Target: limonene-1,2-epoxide hydrolase domain-containing protein, from Actinomycetota: MDEQLVAENAAVVRRVCEAWAVMDRDEFHRLFDPDVDYRNIPIEGDRHLGPDAVHDILYRFAQAWDVTLRVDHLVADERSVLTERTERFVHRAGQRDSFELPVMGAFELQDGRITRWRDYFERSHLRLR
Starting binder, a nanobody (VHH), numbered sequentially along the chain: QVQLQESGGGLVQAGGSLRLSCAASRSIDDFDEVNWYRQPPGMQRELVATIIFFGLTDYADSVKGRFTISRDRARNTVYLQMNSLKPEDTGVYYCNAERYSLPAKKLYSYWGQGTQVTVSS

Backbone model:
């Protein structure tokens, strides 16, 4: 097992989860593979291909809601990172209740870049309305 | 600058169906959510159904299982399919679209003029 590669994979995913809101597009292109495939599995038809699309959908979720992600647990190997996260949503206009969304994330990496990202959560816990 | 136009209302017998349409003057993907509200006679406007920008939907308990909100992105139109209609569903139905602007730090809310739905016994 390449301990440095495992640590690097974990650091990439933790950076994205905890700091995506302060990453510019150039950093998205450094941390995500050009052909990255990101999906929110409980949302039918949801699929975002490439670093710009990943950036855009994360910022789109954050438009009406202040969204923060806390990594509660993370497990990594040479190809993969698995996360258990708590995502907190605070409505910017103050017209909806805040809520927390427990999320399990699965990431695949190659050459220090995320190639695949799947988020799993209970759909009824997503209270955007 | 954003126009919403409802259509499809009318008179229908209890147990019948109607489909309402809300045509938007710009891409419906620009909004955080598109909502249907209704105003029963002599009552306040109430939320009936919501579709959010990535396609998730939610419903008032009183219509759950009978009404379906959907969208056609190519036509910039949101629909409300209303089945098993009851006299209690009578009212003016309004389309509402909302968008929060981060640069302006402001919620923009747009309303159509409404379409009358009347359900007779």
């Amino acid at each position: 097992m390449d301990e440095q590669l495992v640590a690097e994979n974990a650091a990439v995913v933790r950076r994205v989860c905890e700091a995506w809101a302060v990453m510019d597009r150039d950093e998205f292109h450094r941390l995500f593979d050009p052909d990255v495939d990101y999906r929110n599995i409980p949302i039918e038809g949801d699929r975002h291909l490439g670093p710009d699309a990943v950036h855009d959908i994360l910022y789109r979720f954050a438009q009406a809601w202040d969204v923060t992600l806390r990594v509660d647990h993370l497990v990594a190997d040479e190809r993969s990172v698995l996360t258990e996260r708590t995502e907190r949503f605070v409505h910017r206009a103050g017209q909806r209740d805040s809520f927390e969304l427990p999320v399990m994330g699965a990431f695949e990496l190659q050459d220090g870049r995320i190639t695949r990202w799947r988020d799993y959560f209970e759909r009824s816990h997503l209270r955007l309305r | 600058q954003v126009q919403l136009q409802e259509s499809g209302g009318g008179l229908v017998q209890a147990g019948g169906s109607l489909r309402l349409s809300c045509a938007a003057s710009r891409s419906i993907d620009d909004f955080d959510e598109v909502n249907w509200y209704r105003q029963p006679p002599g009552m306040q406007r109430e939320l009936v159904a919501t579709i959010i920008f990535f396609g998730l939907t939610d419903y008032a308990d009183s219509v759950k299982g009978r009404f379906t909100i959907s969208r056609d992105r190519a036509r910039n139109t949101v629909y409300l399919q209303m089945n098993s209609l009851k006299p209690e569903d009578t009212g003016v139905y309004y389309c509402n679209a909302e968008r929060y602007s981060l640069p302006a730090k402001k919620l923009y809310s747009y309303w159509g003029q409404g379409t009358q739905v009347t359900v007779s016994s």

No binding was measured: the structures and the outcomes below are all computed.

### Leu56 to Met, Glu98 to Asp

The first variant carries two replacements. Leu56, in CDR2, packs on the target's Ile43, Arg123 and Leu126. Glu98, in CDR3, forms a salt bridge with the target's Arg96.

The variant ranks worse than the starting design, which remains the incumbent. Met56 keeps all of Leu56's contacts, while Asp98 loses the salt bridge and only grazes Gln95. Aspartate is one carbon shorter than glutamate, which may leave its charge out of reach of Arg96. Since the replacements came together, that is a suspicion, not a verdict.

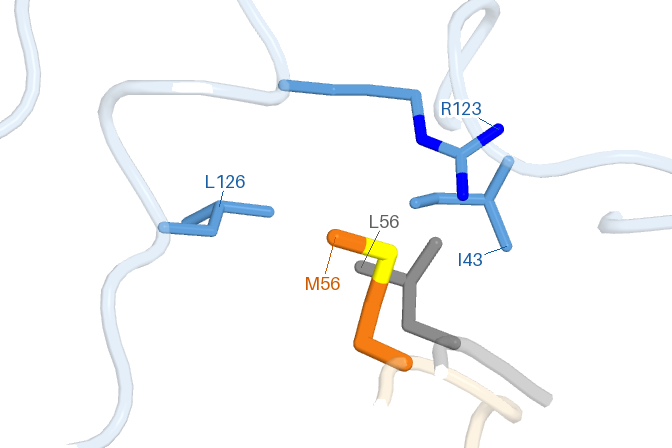
Leu56 to Met, with the old side chain in gray, the new one in orange and the target's Ile43, Arg123 and Leu126 in blue. Dashes in these pictures mark polar contacts in a single prediction; the text counts only contacts that most of the models share.

### Glu33 to Trp, Asp58 to Ser

Glu33, in CDR1, forms salt bridges with the target's Arg96 and Arg129. Asp58, in CDR2, has no steady contact with the target.

Predicted affinity rises, and this variant becomes the incumbent. Trp33 now packs on Trp65, His91 and Arg96, and Ser58 packs on His125. The nanobody also settles differently on the target: Asp32 and Phe53 reach Trp65, while several contacts with Arg129 disappear. Trp33 offers a broad aromatic surface to Trp65 and His91, a plausible gain, but the shifted pose and the second replacement prevent a clean assignment of credit.

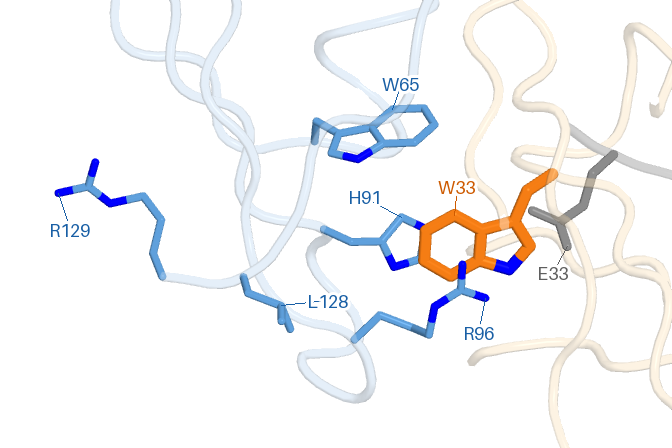
Glu33 to Trp beside the target's Trp65, His91, Arg96, Leu128 and Arg129.

### Phe54 to Lys, Thr57 to Asn

Both positions are in CDR2. In the incumbent, Phe54 packs on the target's Asn40, Ile43, Phe61 and Phe121. Thr57 pairs backbone to backbone with Arg123 and His125.

The predicted effect is negative, so the incumbent stays. Lys54 finds a salt bridge with Asp46 and packs on Ile57 and Phe61, but gives up Asn40, Ile43 and Phe121. Asn57 keeps the backbone pairing with Arg123 only, and hydrogen-bonds to Ser124. A likely cost is placing a charged chain where an aromatic ring had been packing against largely nonpolar neighbors.

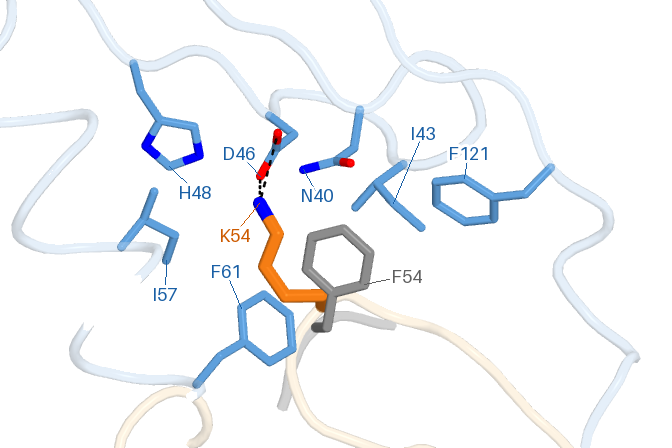
Phe54 to Lys near the target's Asn40, Ile43, Asp46, His48, Ile57, Phe61 and Phe121.

### Phe54 to Leu, Ala104 to Arg

The same Phe54 is replaced again, this time by a smaller nonpolar residue. Ala104, in CDR3, has no steady contact with the target.

The modelled interface deteriorates, and the incumbent is kept. Leu54 packs only on Phe61, and Arg104 finds no steady partner either. Leucine's smaller surface may account for the lost packing, although an effect of the added positive charge at 104 can't be excluded.

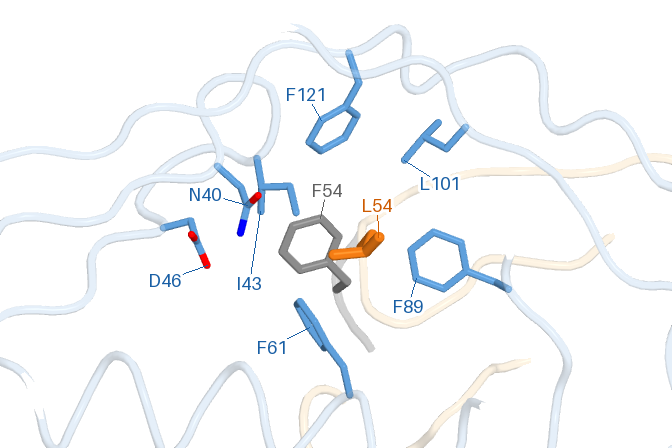
Phe54 to Leu near the target's Asn40, Ile43, Asp46, Phe61, Phe89, Leu101 and Phe121.

### Trp33 to Glu, Ser58 to Gln

This variant puts glutamate back at position 33, where Trp33 packs on the target's Trp65, His91 and Arg96. It also replaces Ser58, which packs on His125.

It ranks worse than the incumbent, which is retained. Glu33 regains a salt bridge with Arg96 and hydrogen-bonds to His91; Gln58 packs on Phe99, Leu126 and Leu128. In exchange, Asp32 and Phe53 lose Trp65, and Phe54 loses Phe121. Gln58 is longer than serine and may disturb the fit of CDR2, but the result doesn't separate it from the change at 33.

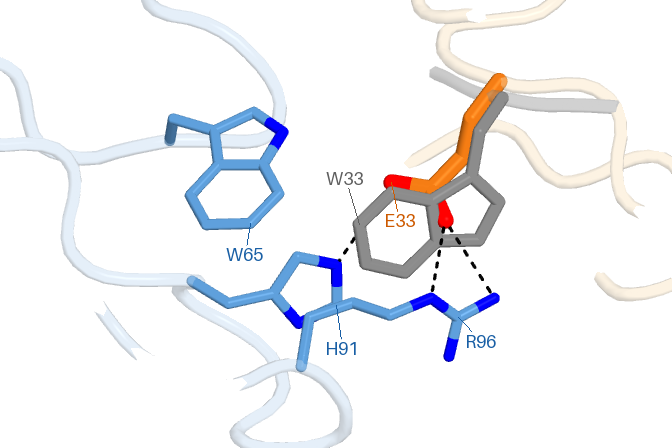
Trp33 to Glu beside the target's Trp65, His91 and Arg96.

### Phe31 to Leu, Trp33 to Glu

Glutamate returns to position 33, now with Ser58 left in place. The other replacement is also in CDR1: Phe31, whose backbone hydrogen-bonds to the target's Arg60.

This time the predicted effect is positive, and the variant takes over as the incumbent. Leu31 keeps the backbone bond to Arg60, and Glu33 again forms its salt bridge with Arg96. Ser58 now hydrogen-bonds to the backbone of Leu126. Opposite charges at Glu33 and Arg96 suit each other, but the previous variant had that pairing too, so its value seems to depend on the surrounding residues.

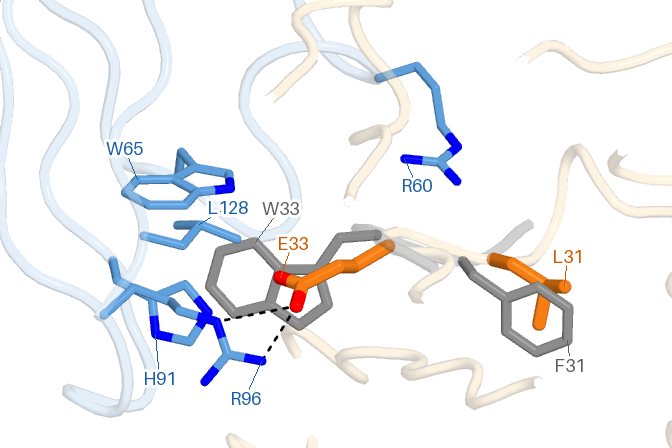
Phe31 to Leu and Trp33 to Glu, with the target's Arg60, Trp65, His91, Arg96 and Leu128.

### Asp32 to Gly, Glu33 to Arg

Two neighboring CDR1 acids are replaced. Asp32 forms a salt bridge with the target's Arg60 and packs on Ala64; Glu33 forms one with Arg96.

The pair is predicted to be severely damaging, and the incumbent stands. The model no longer places the binder with any confidence, so there are no new contacts to interpret. The likely reason is electrostatic: the variant removes two negative charges facing target arginines and adds a positive one.

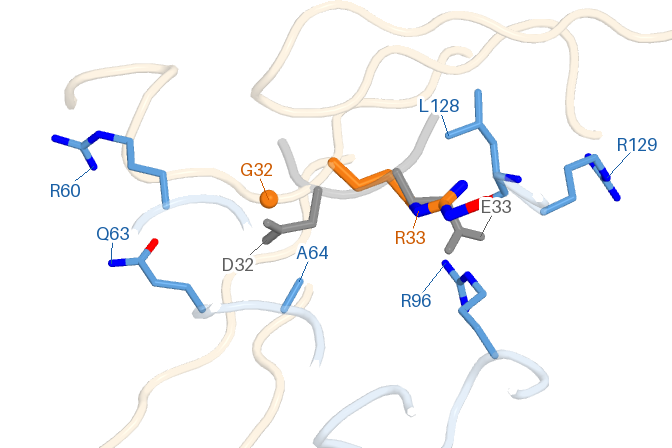
Asp32 to Gly and Glu33 to Arg, near the target's Arg60, Gln63, Ala64, Arg96, Leu128 and Arg129.

### Ile52 to Leu, Phe54 to Leu

Both residues belong to CDR2. Ile52 makes only light contact with the target's Trp65 and Leu126. Phe54 packs on Asn40, Phe61, Phe89 and Phe121.

The modelled interface improves, and this variant becomes the incumbent. Leu52 packs firmly on Trp65, Phe99 and Leu126, whereas Leu54 keeps only Phe61. Glu98 loses its salt bridge with Arg96 as well. The new nonpolar packing by Leu52 may outweigh these losses. Leu54 had ranked worse beside Arg104, so its own contribution remains unclear.

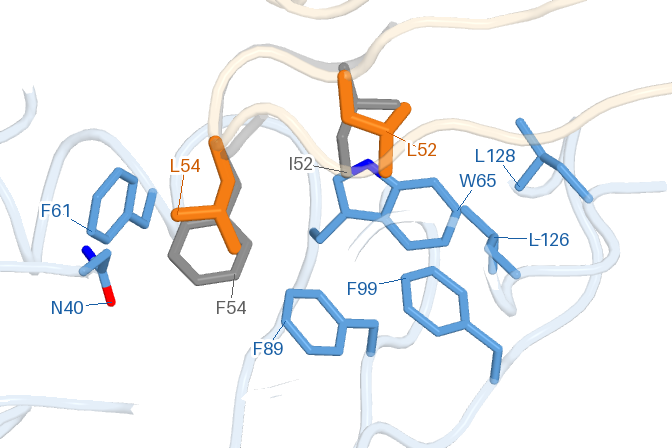
Ile52 to Leu and Phe54 to Leu, with the target's Asn40, Phe61, Trp65, Phe89, Phe99, Leu126 and Leu128.

### Thr50 to Ser, Leu56 to Ile

Thr50, in CDR2, packs on the target's Leu128. Leu56, in the same loop, now packs on Phe99, Leu101, Phe121 and Arg123.

Predicted affinity falls, leaving the incumbent unchanged. Ser50 turns to Arg127, which it both packs on and hydrogen-bonds to. Ile56 stays near its old neighbors but touches them only loosely, and Ser58 loses its hydrogen bonds to the backbone of Leu126 and Leu128. Isoleucine is as greasy as leucine but branches closer to the backbone, so its shape may fill this site less well.

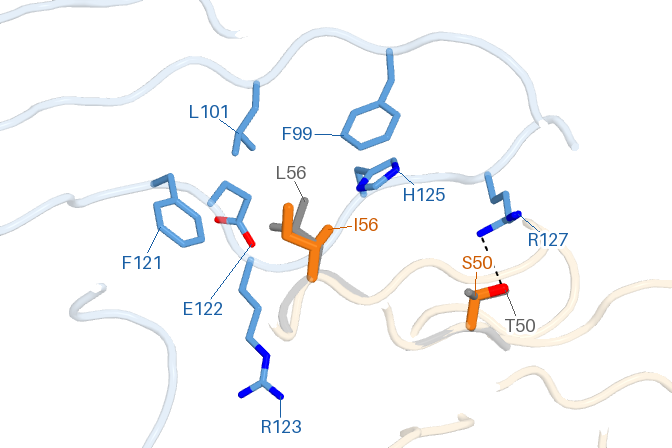
Thr50 to Ser and Leu56 to Ile, near the target's Phe99, Leu101, Phe121, Glu122, Arg123, His125 and Arg127.

### Leu56 to Phe, Thr57 to Asn

Leu56 is replaced again, now by an aromatic residue. Next to it, Thr57 pairs backbone to backbone with the target's Arg123.

The variant ranks far worse, and the incumbent holds. Phe56 still packs on Leu101, Phe121 and Arg123 and adds Leu126, but it loses Phe99, as does Leu52. Asn57 keeps its backbone pairing. Phenylalanine may be too bulky here, though the contacts alone don't explain so large a drop.

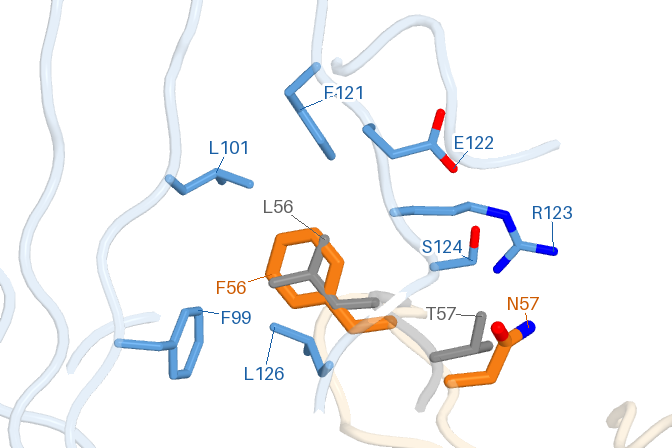
Leu56 to Phe and Thr57 to Asn, beside the target's Phe99, Leu101, Phe121, Glu122, Arg123, Ser124 and Leu126.

### Ser58 to Asn, Leu102 to Asp

In CDR2, the side chain of Ser58 hydrogen-bonds to the backbone of the target's Leu126 and Leu128 and packs on both. Leu102, in CDR3, packs on Arg92.

The predicted effect is negative; the incumbent survives. Asn58 keeps the bond to Leu126 but loses Leu128, and Asp102 has no steady contact. Glu98 recovers its salt bridge with Arg96, evidently without rescuing the variant. The larger Asn58 may fit less neatly, but the loss of Leu102's packing is an equally plausible cause.

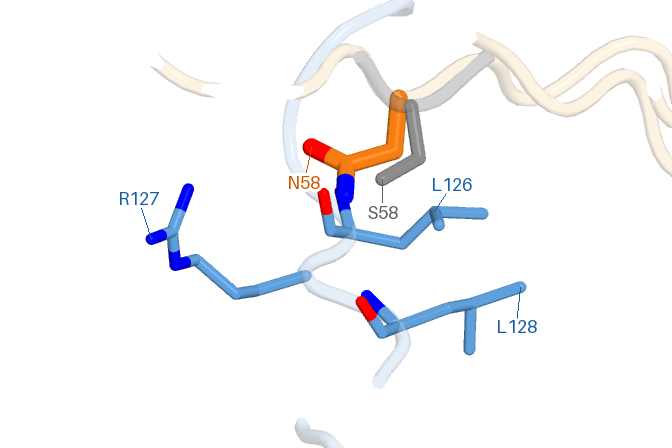
Ser58 to Asn near the target's Leu126, Arg127 and Leu128.

### Leu31 to Phe, Tyr59 to Phe

Leu31, in CDR1, hydrogen-bonds to the target's Arg60 through its backbone. Tyr59, in CDR2, lightly touches Ser124 and Leu126.

The two replacements together are predicted to be tolerated, with roughly no change, and the incumbent is kept. Phe31 preserves the backbone bond, and Phe59 makes similarly light contacts, with Leu126 and Arg127. Leu52 does lose its packing on Trp65. A backbone bond doesn't depend directly on side-chain chemistry, which probably explains the freedom at 31.

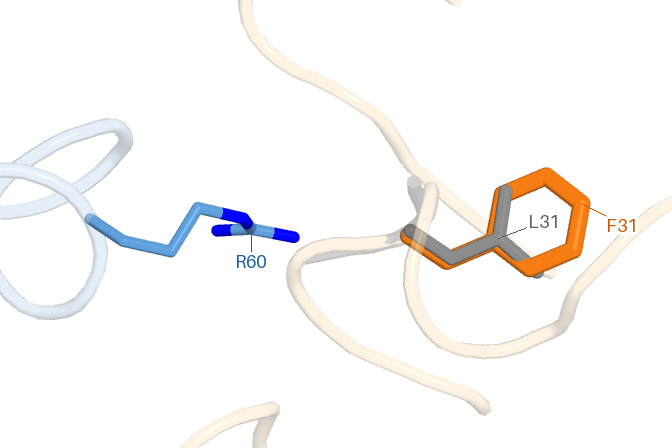
Leu31 to Phe beside the target's Arg60.

### Asp29 to Asn, Leu54 to Met

Asp29, in CDR1, also hydrogen-bonds to the target's Arg60 through its backbone. Leu54, in CDR2, packs on Phe61.

Predicted affinity stays about level, so the incumbent is not displaced. Asn29 keeps the backbone bond, and Met54 keeps Phe61 while adding Phe89. Methionine is nonpolar like leucine, which fits the mild result, although two small opposing effects could also cancel.

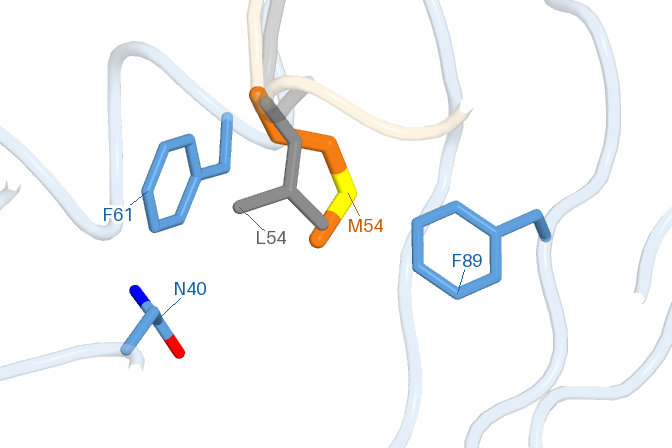
Leu54 to Met near the target's Asn40, Phe61 and Phe89.

### Phe53 to Val, Leu56 to Asn

Both are CDR2 residues with substantial packing. Phe53 lies against the target's Ile57, Arg60 and Phe61; Leu56 lies against Phe99, Leu101, Phe121 and Arg123.

The combination is predicted to be heavily damaging, and the incumbent remains. No reliable placement survives, so the new contacts can't be read. Val53 offers less surface than phenylalanine, and Asn56 puts a polar group among nonpolar residues; either or both may be responsible.

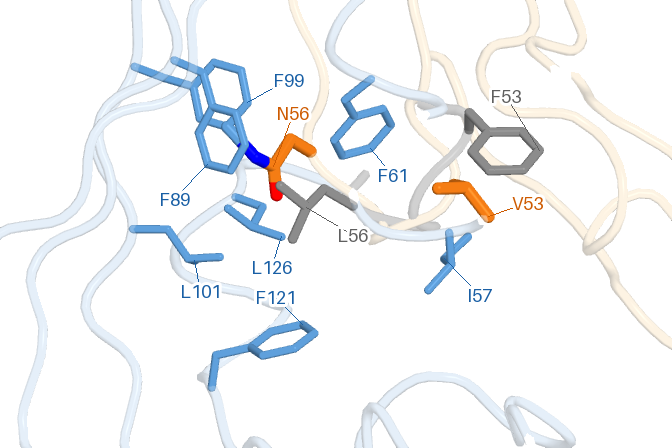
Phe53 to Val and Leu56 to Asn, with the target's Ile57, Phe61, Phe89, Phe99, Leu101, Phe121 and Leu126.

### Asp30 to Gln, Tyr100 to His

Asp30, in CDR1, only skims the target's Arg60. Tyr100, in CDR3, hydrogen-bonds to Gln63 through its backbone and packs on Ala64, Arg92 and Ala93.

This variant ranks far worse, and the incumbent is retained. Gln30 behaves much like Asp30, but His100 keeps only Ala64, and nearby Leu107 loses Ala93 and Gln95. Glu98 regains Arg96, again without a net benefit. Histidine's smaller ring probably covers less of this surface, though the lost negative charge at 30 may also matter.

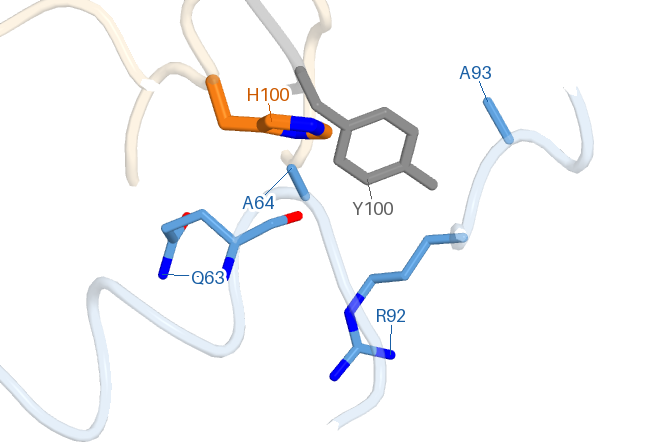
Tyr100 to His beside the target's Gln63, Ala64, Arg92 and Ala93.

### Asn35 to Asp, Phe53 to Ile

Asn35, in CDR1, lightly touches the target's Arg96. Phe53 packs on Ile57, Arg60 and Phe61.

The modelled interface deteriorates sharply, and the incumbent stays in place. Asp35 gains a salt bridge with Arg96, and Ile53 still packs on the same three residues. However, Asp29 and Leu31 lose their backbone bonds to Arg60, and the binder's Arg99 moves close to that like-charged residue. Ile53 lacks the aromatic ring and may hold CDR1 and CDR2 in place less well, but the contacts don't settle which replacement does the harm.

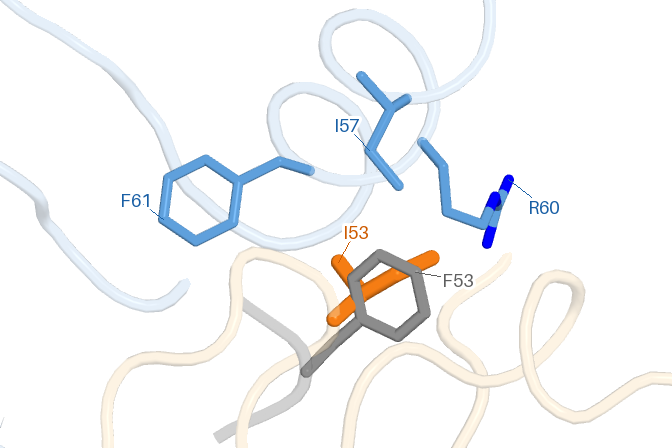
Phe53 to Ile against the target's Ile57, Arg60 and Phe61.

### The design that stands

The best design overall is the one carrying Phe31 to Leu, Ile52 to Leu, Phe54 to Leu and Asp58 to Ser. It ranks far better than the start, with a confidently modelled interface.

Final binder: QVQLQESGGGLVQAGGSLRLSCAASRSIDDLDEVNWYRQPPGMQRELVATILFLGLTSYADSVKGRFTISRDRARNTVYLQMNSLKPEDTGVYYCNAERYSLPAKKLYSYWGQGTQVTVSS

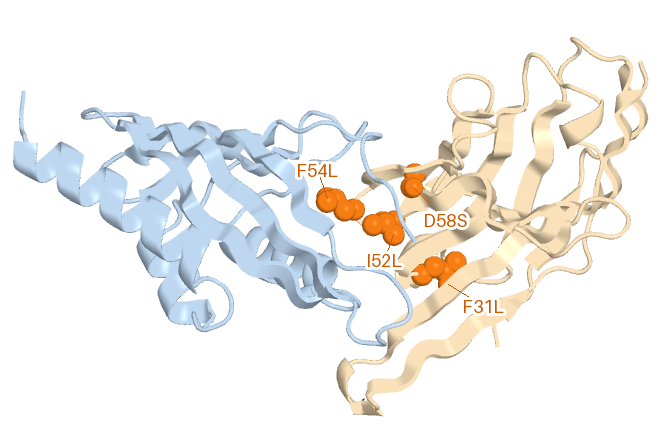
The whole final complex, with the target in pale blue, the binder in pale orange and the side chains that differ from the start as orange spheres.

### What this target wants from a binder

The predictions favor a greasy CDR2 flanked by acids. At 56, leucine is the safest choice: methionine, isoleucine, phenylalanine and asparagine all appear in losing variants, each with a partner replacement. Phe53 looks similarly important against Ile57, Arg60 and Phe61, since variants with valine or isoleucine there fall far behind. Leu52 is worth keeping for its packing on Trp65, Phe99 and Leu126. Position 54 seems to want a nonpolar side chain, with leucine and methionine about equal in the final setting; lysine is best avoided.

At 58, small serine is favored over the longer glutamine and asparagine, again with doubt about their partners. In CDR1, keep Asp32 and Glu33 facing Arg60 and Arg96, and avoid positive charge there. Tryptophan at 33 also served in an earlier setting. Positions 29 and 31 bond through their backbones and appear more forgiving. In CDR3, keep Tyr100 and Leu102 over the Arg92 region.

Finally, an added salt bridge is no guarantee: those gained by Lys54, Asp35 and the returning Glu98 all came in variants that ranked worse. Here the predictions reward well-fitted nonpolar packing first, with acids placed where the target's arginines already wait.